Researcher: The target is the RNA-binding protein KhpA from Desulfobacula phenolica, possibly just one domain of it: MAPPLIRRNEFGMKTITKKIVQVLVDEPELVCVTEICGKNISILELQVSKSDVGKVIGKQGRTANALRIILSAVSAKAKKRVVLEIID

The starting binder is a nanobody: QVQLQESGGGLVQAGGSLRLSCAASGRTDNISVYAWFRQTPGKEREFVAAIFLRSGRRLYADSVKGRLTISRGNAKNTVSLQMNVLKPDDTAVYYCAARTITRGEAYDYWGQGTQVTVSS

Modelled complex:
């Protein structure tokens, strides 16, 4: 596995994701974001409390899709594809 | 706690096909994703494909352009990579990887790799 590619001043895709999700949920201290790094891809896995999963997904997945769009826009400057997967 | 064993690598002519398989054993119930990476000497390990087990979502690197397909294998706790229309540039050691996640802790596991060589 290559070493992590996250740079100090990127605001980290993990950090941005965590901050946004924390304002959406009832138990922000239980929000966890992990990252699988590749050369041109960052795969984020988001875990929240079970009762908060619906708040992150939203009706018909609309909230999750909006988050994915925001993250894709943020990562485009670095020419890095970002993928968000919500666990549980 | 998770052991991964790749199989199916070998030598193939350009335009040919191979199917790689990865078998997971041990404590496999918390695996969230299987992935394939590949590496050539002197270069960084490159993402190839992933399958997320809960959603069924599949991801591919742009470089494999629909030629490679990741899927769950027929046997329990297996994942496969169908590789079609192989090019010499696909020559690499292919690694199976898996991630487990429990209560916000994530652990990555890697196989030992299988060589794929595509001759012109």
């Amino acid at each position: 596995m290559a070493p992590p590619l996250i740079r100090r001043n990127e605001f980290g895709m993990k950090t941005i994701t965590k901050k946004i999700v924390q304002v959406l949920v009832d138990e922000p201290e239980l929000v966890c974001v992990t990252e699988i790094c590749g050369k041109n891809i960052s795969i984020l896995e988001l875990q929240v409390s079970k009762s908060d999963v619906g708040k992150v997904i939203g009706k018909q997945g609309r909230t999750a899709n909006a988050l994915r769009i925001i993250l894709s826009a943020v990562s485009a400057k670095a020419k890095k594809r970002v993928v968000l997967e919500i666990i549980d | 706690q998770v052991q991964l064993q790749e199989s199916g690598g070998g030598l193939v002519q350009a335009g040919g096909s191979l199917r790689l398989s990865c078998a997971a054993s041990g404590r496999t119930d918390n695996i969230s994703v299987y992935a394939w990476f590949r590496q050539t000497p002197g270069k960084e390990r490159e993402f190839v494909a992933a399958i997320f087990l809960r959603s069924g979502r599949r991801l591919y690197a742009d470089s494999v352009k629909g030629r490679l397909t990741i899927s769950r294998g027929n046997a329990k706790n297996t994942v496969s990579l169908q590789m079609n229309v192989l090019k010499p540039d696909d020559t690499a050691v292919y690694y199976c990887a898996a991630r487990t996640i429990t209560r916000g802790e994530a652990y990555d596991y890697w196989g030992q790799g299988t060589q794929v060589t595509v001759s012109s």

How does it sit?

Modeller: All structures and binding effects here come from computation, not experiment. Numbering runs sequentially along each chain, with no antibody scheme. The nanobody lies across the target's strands. Its framework F47 and CDR2 residues F52 and L59 cover a hydrophobic patch formed by target I41, I43 and V83, while R54, S55 and R57 meet the acidic target residues E85 and D88. CDR1 reaches target E45, and CDR3 runs along target T34 to I36 and Q47. I call the best design so far the reference.

Researcher: Binder I101, in CDR3, rests against target E45. Is I101F predicted to be enhancing, neutral or detrimental?

Modeller: Neutral, so the starting design remains the reference. The ring spreads over target C32, T34, E45, Q47 and I87, but the backbone of binder G104 loses its hydrogen bond to Q47. The gain and loss may cancel.

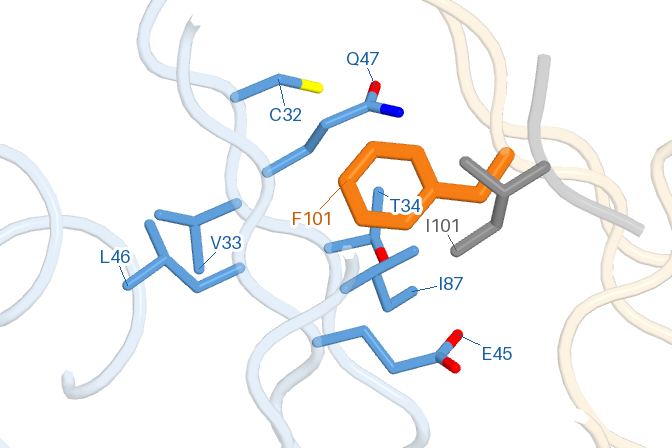
I101F near target C32, T34, E45, Q47 and I87, with the old side chain gray, the new one orange and target residues blue. Dashes in these pictures mark polar contacts in a single prediction; some don't hold up in repeat predictions, and the text doesn't count them.

Researcher: Take I101F/T102E/R103P. Besides I101's contact, binder T102 has no steady partner and R103 only grazes target Q47. How does predicted affinity change?

Modeller: It rises sharply, and this becomes the reference. The pose shifts, F101 covers the same broad patch, and the backbone of E102 hydrogen-bonds to target Q47, while P103 only skims target L30 and Q47. Since I101F alone was neutral, the other substitutions seem to matter, perhaps because proline stiffens the loop, but their shares cannot be separated.

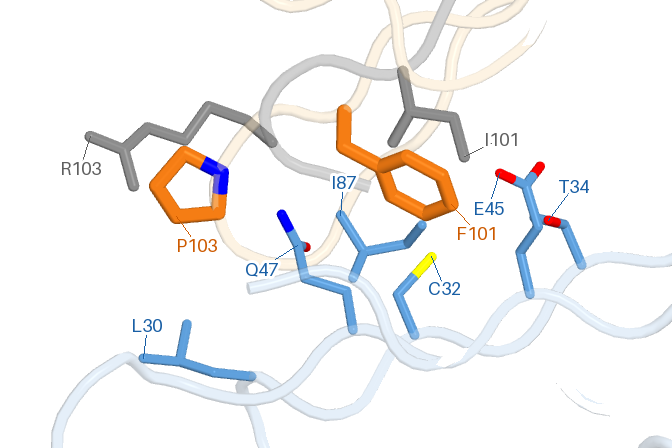
I101F and R103P with target L30, C32, T34, E45, Q47 and I87.

Researcher: Binder R54, in CDR2, forms a salt bridge with target D88. Suppose R54K were introduced. What would happen to binding?

Modeller: It is predicted to improve, and K54 joins the reference. Lysine keeps the positive charge but hardly reaches D88 in this model, so the contacts do not explain the gain.

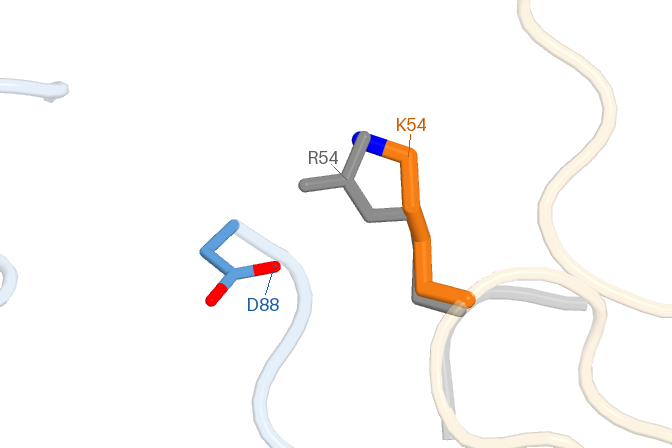
R54K beside target D88.

Researcher: Binder E105, in CDR3, brushes target C32 and Q47. With E105R, is binding tightened or loosened?

Modeller: Seemingly neither, in the prediction, so E105 stays. Arginine brushes the same residues. Indifference to a charge reversal suggests that this position lies at the margin of the interface.

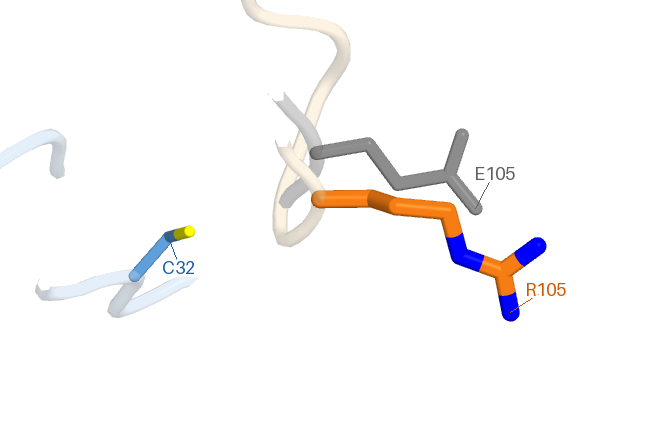
E105R near target C32.

Researcher: Binder S32, in CDR1, hydrogen-bonds to target E45. How would you classify S32M?

Modeller: As enhancing predicted affinity, and it enters the reference. Methionine gives up that hydrogen bond and lies against target I87, which binder F52 now touches too. A flexible nonpolar side chain plausibly helps bury this hydrophobic residue near the target's C-terminus.

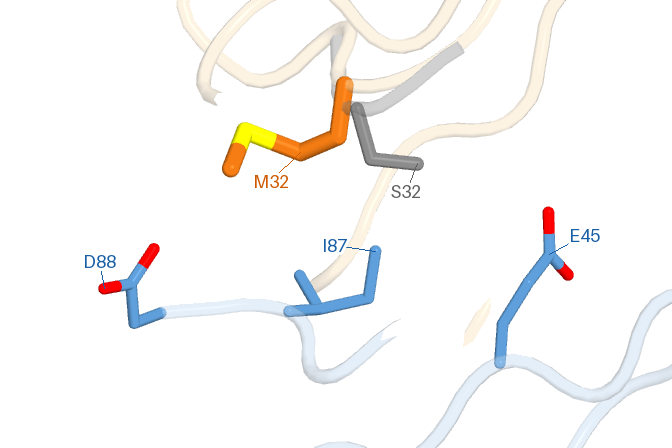
S32M with target E45, I87 and D88.

Researcher: Binder P103 has only glancing contact with target L30 and Q47. What does P103F do to predicted affinity?

Modeller: It falls, so proline stays. The ring barely reaches target L30, and the backbones of binder E102 and G104 both lose their hydrogen bonds to target Q47. Proline probably serves by shaping the loop that presents those groups.

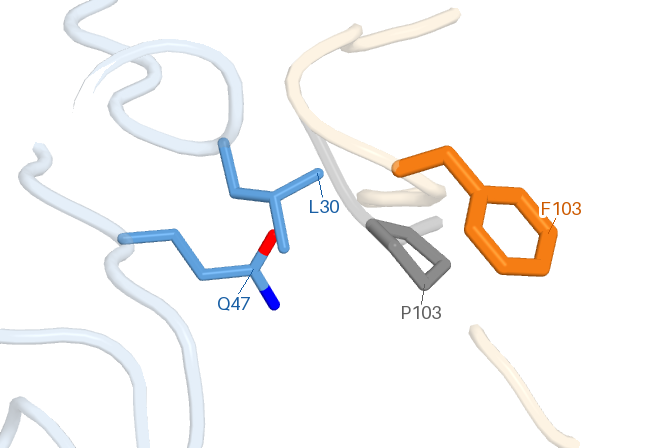
P103F near target L30 and Q47.

Researcher: Consider F52V/R57K/R99N. Binder F52 lies on target I43, E45, E85 and I87. R57 touches target V83 and pairs with E85, close to the like charge of R68. R99, in CDR3, hydrogen-bonds to target T34 and the E35 backbone and pairs with E45. What would happen?

Modeller: Binding is predicted to weaken greatly, and the reference stands. The nanobody adopts a different pose, with V52 on target T34 and I36. K57 touches target I43 and still pairs with E85, while N99 keeps only the bond to the E35 backbone. Losing both a large ring and a salt bridge could dislodge the binder, though this design cannot apportion blame.

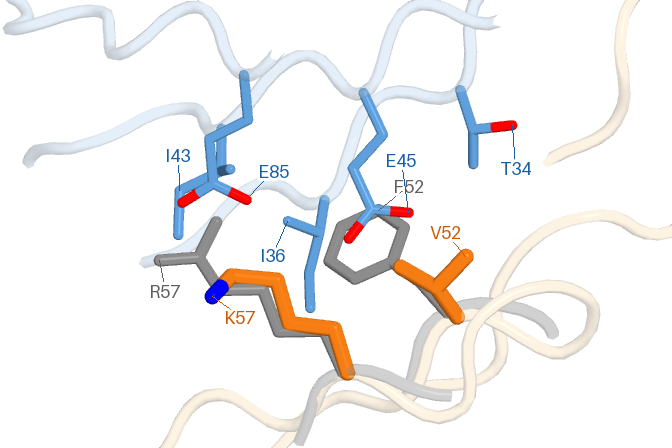
F52V and R57K with target T34, I36, I43, E45 and E85, the old binder laid onto the new pose.

Researcher: Binder V33, in CDR1, makes faint contact with target I36 and E45. Does V33Y tighten or loosen binding?

Modeller: It loosens it, by the look of the prediction, so V33 is kept. Tyrosine touches target I43 and hydrogen-bonds to E45, but binder F52 loses E45, and binder F47 loses target I36 and G38. The bulky ring seems to gain contacts at its neighbours' expense.

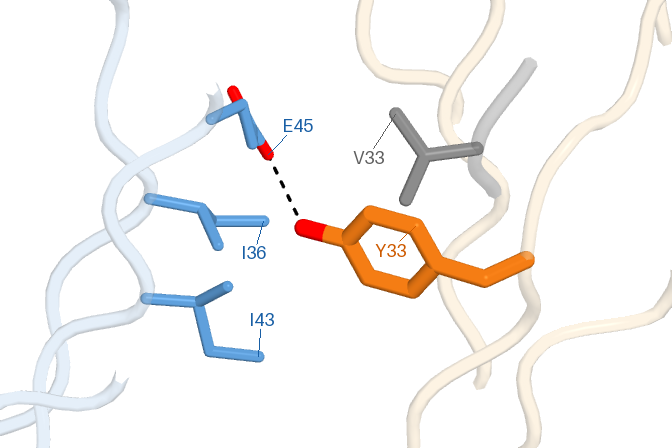
V33Y among target I36, I43 and E45.

Researcher: In CDR3, R99 holds target T34, E35 and E45, F101 covers target E45, Q47 and I87, and P103 skims target L30 and Q47. Is R99Y/F101Y/P103T enhancing, neutral or detrimental?

Modeller: Strongly detrimental to predicted binding, and none of it is carried forward. No reliable pose emerges, so I cannot describe new contacts. The design removes a positive charge and the proline's constraint while adding a hydroxyl to the ring at 101, and any of these might contribute.

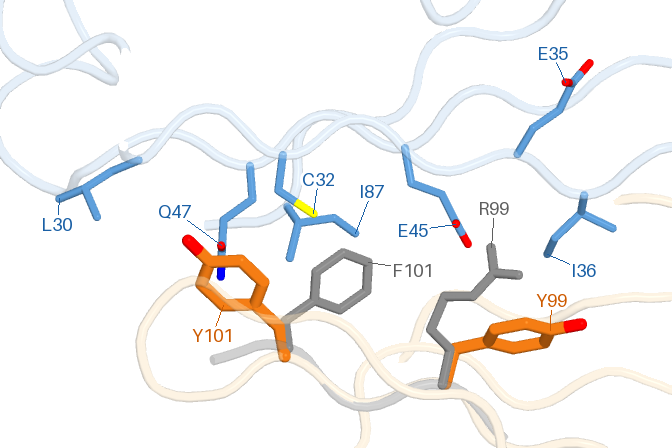
R99Y and F101Y with target L30, C32, E35, I36, E45, Q47 and I87, the variant laid onto the earlier design's pose.

Researcher: Binder R57 touches target V83 and forms a salt bridge with E85, near target R68. How does predicted affinity respond to R57L?

Modeller: It holds steady, and R57 stays. Leucine only grazes target V83 and E85. The salt bridge is gone, but so is the positive charge near R68, and those effects may offset each other.

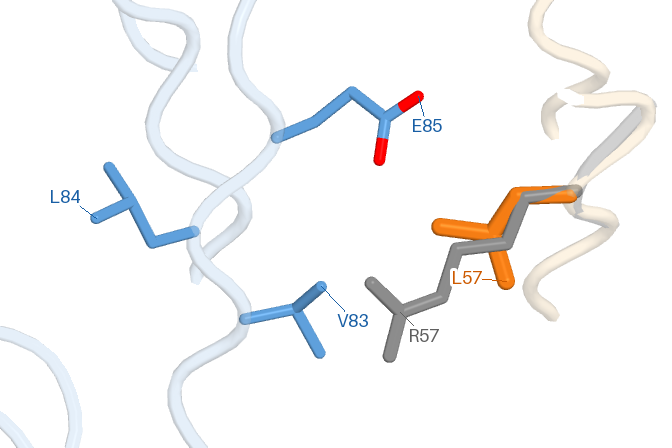
R57L beside target V83, L84 and E85.

Researcher: Binder F101 sits against target E45, Q47 and I87. Suppose it became arginine, F101R?

Modeller: Modelled binding would weaken a great deal, so F101 remains. Arginine hydrogen-bonds to target T34 and Q47 and forms a salt bridge with E45, yet neither it nor binder F52 now rests on target I87. The site seems to prefer nonpolar cover, and a second positive charge beside binder R99 may compete for E45.

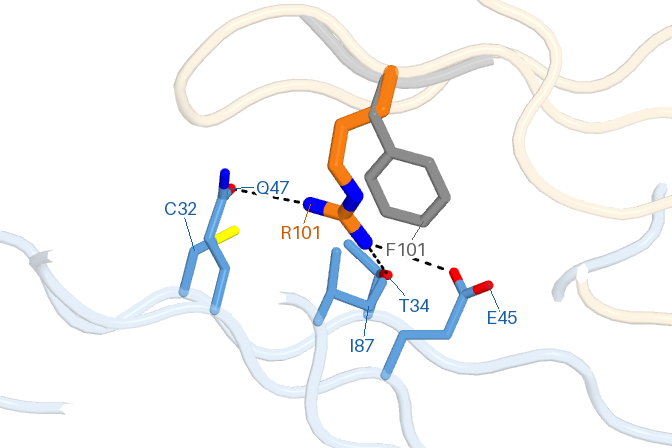
F101R with target C32, T34, E45, Q47 and I87, the old binder laid onto the new pose.

Researcher: In the current reference, K54 forms a salt bridge with target D88, F101 covers its usual patch, and E102's backbone bonds to target Q47. Is binding tighter or looser with K54S/F101I/E102T?

Modeller: Much looser, as predicted here, so the reference is unchanged. S54 scarcely reaches target D88. I101 touches the same residues as the ring did, but both T102 and binder G104 lack the backbone bond to Q47. The lost salt bridge and a looser hold on Q47 are both plausible causes, and neither is isolated.

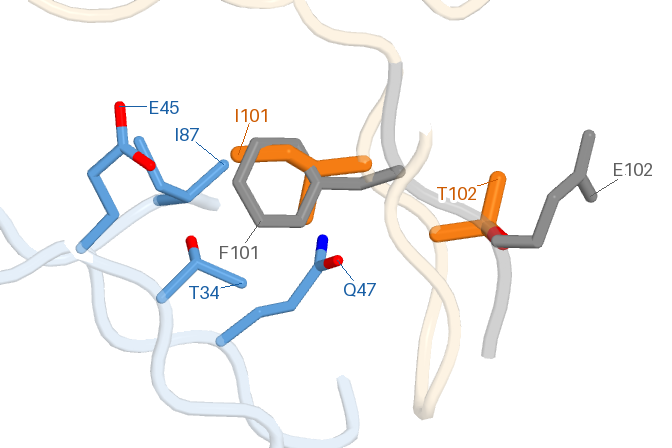
F101I and E102T with target T34, E45, Q47 and I87, the old binder laid onto the new pose.

Researcher: Binder D29, in CDR1, has no lasting contact with the target. How would you classify D29S?

Modeller: Neutral for predicted affinity, and D29 is retained. Serine finds no steady partner either, so removing the charge probably goes unnoticed at the interface.

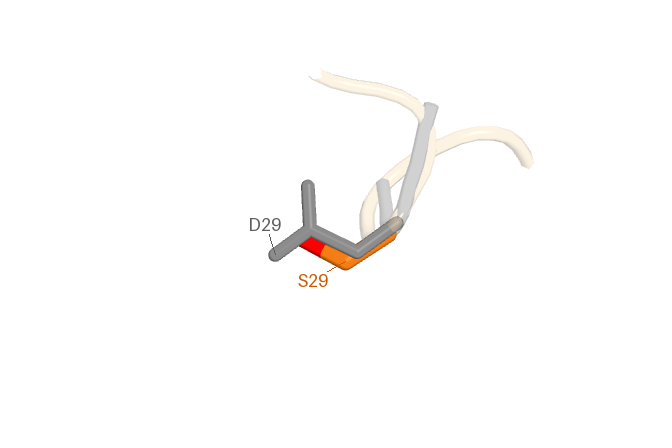
D29S, with no target residue close enough to be drawn.

Researcher: Binder K54 pairs with target D88. What is the predicted effect of the reversion K54R?

Modeller: Affinity is expected to hold steady, and lysine stays. Arginine hydrogen-bonds to the backbone of D88, while binder E102 loses its bond to target Q47. Lysine's earlier advantage does not reappear, so it may be small or depend on the surrounding residues.

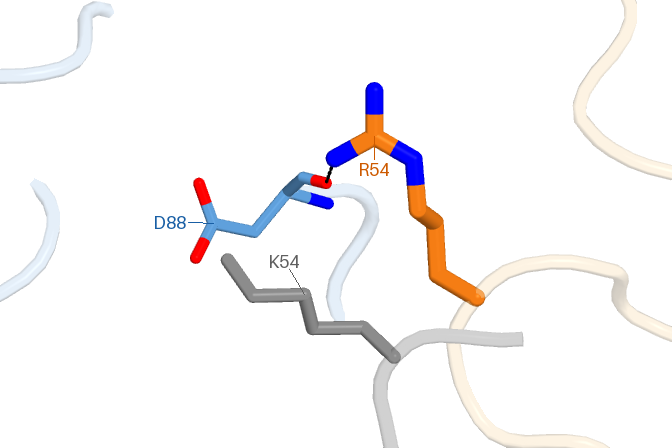
K54R beside target D88.

Researcher: Binder R99 hydrogen-bonds to target T34 and the E35 backbone, and forms a salt bridge with E45. What would R99N do on its own?

Modeller: It would greatly weaken predicted binding, so R99 stays. Asparagine still bonds to target T34 and touches I36, but loses E35 and E45. The pose shifts, and binder F47 and F52 shed contacts. Arginine's reach and charge appear to anchor the binder, and this substitution could by itself account for the fall with F52V/R57K/R99N.

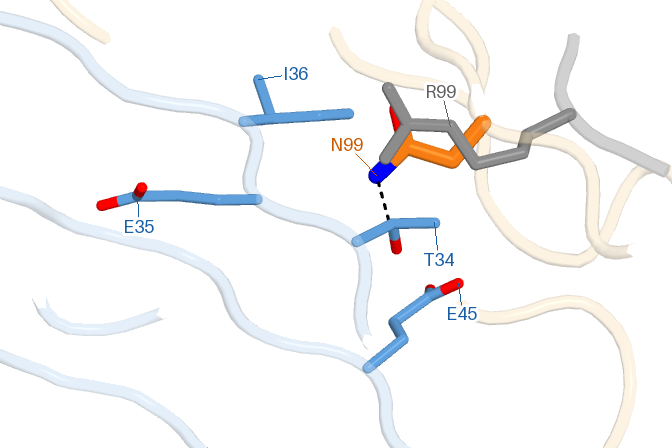
R99N with target T34, E35, I36 and E45.

Researcher: Binder R57 lies on target V83 and pairs with E85, with target R68 nearby. Does R57P tighten or loosen binding?

Modeller: The prediction is that it loosens, so R57 is kept. Proline touches only target E85. Leucine also gave up the salt bridge, without penalty, so the likelier cause is proline's constraint on the CDR2 backbone.

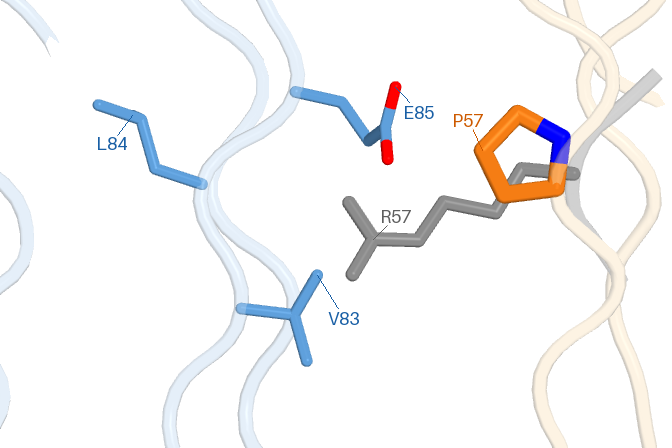
R57P beside target V83, L84 and E85.

Researcher: Which design is best overall?

Modeller: The one carrying S32M/R54K/I101F/T102E/R103P. It has a confidently modelled interface and is predicted to bind far better than the start. Its sequence is: QVQLQESGGGLVQAGGSLRLSCAASGRTDNIMVYAWFRQTPGKEREFVAAIFLKSGRRLYADSVKGRLTISRGNAKNTVSLQMNVLKPDDTAVYYCAARTFEPGEAYDYWGQGTQVTVSS

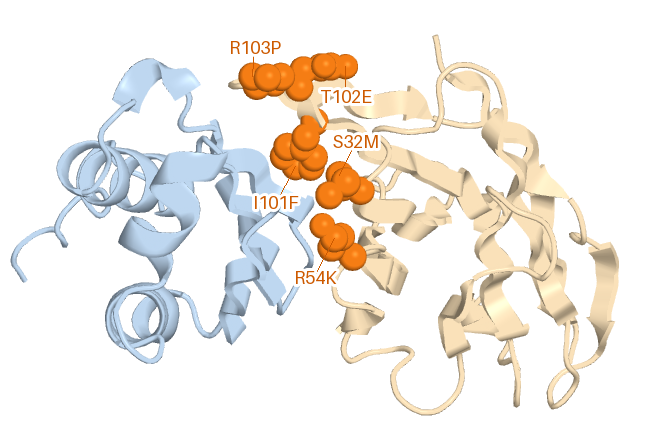
The whole final complex, with the target pale blue, the binder pale orange and the side chains that differ from the start as orange spheres.

Researcher: What does this target want from a binder?

Modeller: The predictions favor nonpolar cover across its strands, with well-placed polar anchors. Binder F47, F52 and L59 cover the patch around target I41, I43 and V83, although none was varied alone. Target I87 suits nonpolar partners such as binder M32 and F101. The clearest anchor is the long, positive R99, reaching target T34, E35 and E45. The favored CDR3 continues with F101, E102 and P103, offering backbone hydrogen bonds to target Q47. Lysine or arginine serves at binder 54, near target D88, while binder 29, 57 and 105 each tolerated a change of charge.

The predictions argue against a short side chain at binder 99, a positive charge at 101, a bulky ring at 33 or 103, and proline at 57. Above all, they discourage adding hydrogen bonds or salt bridges at the cost of the nonpolar contacts already in place.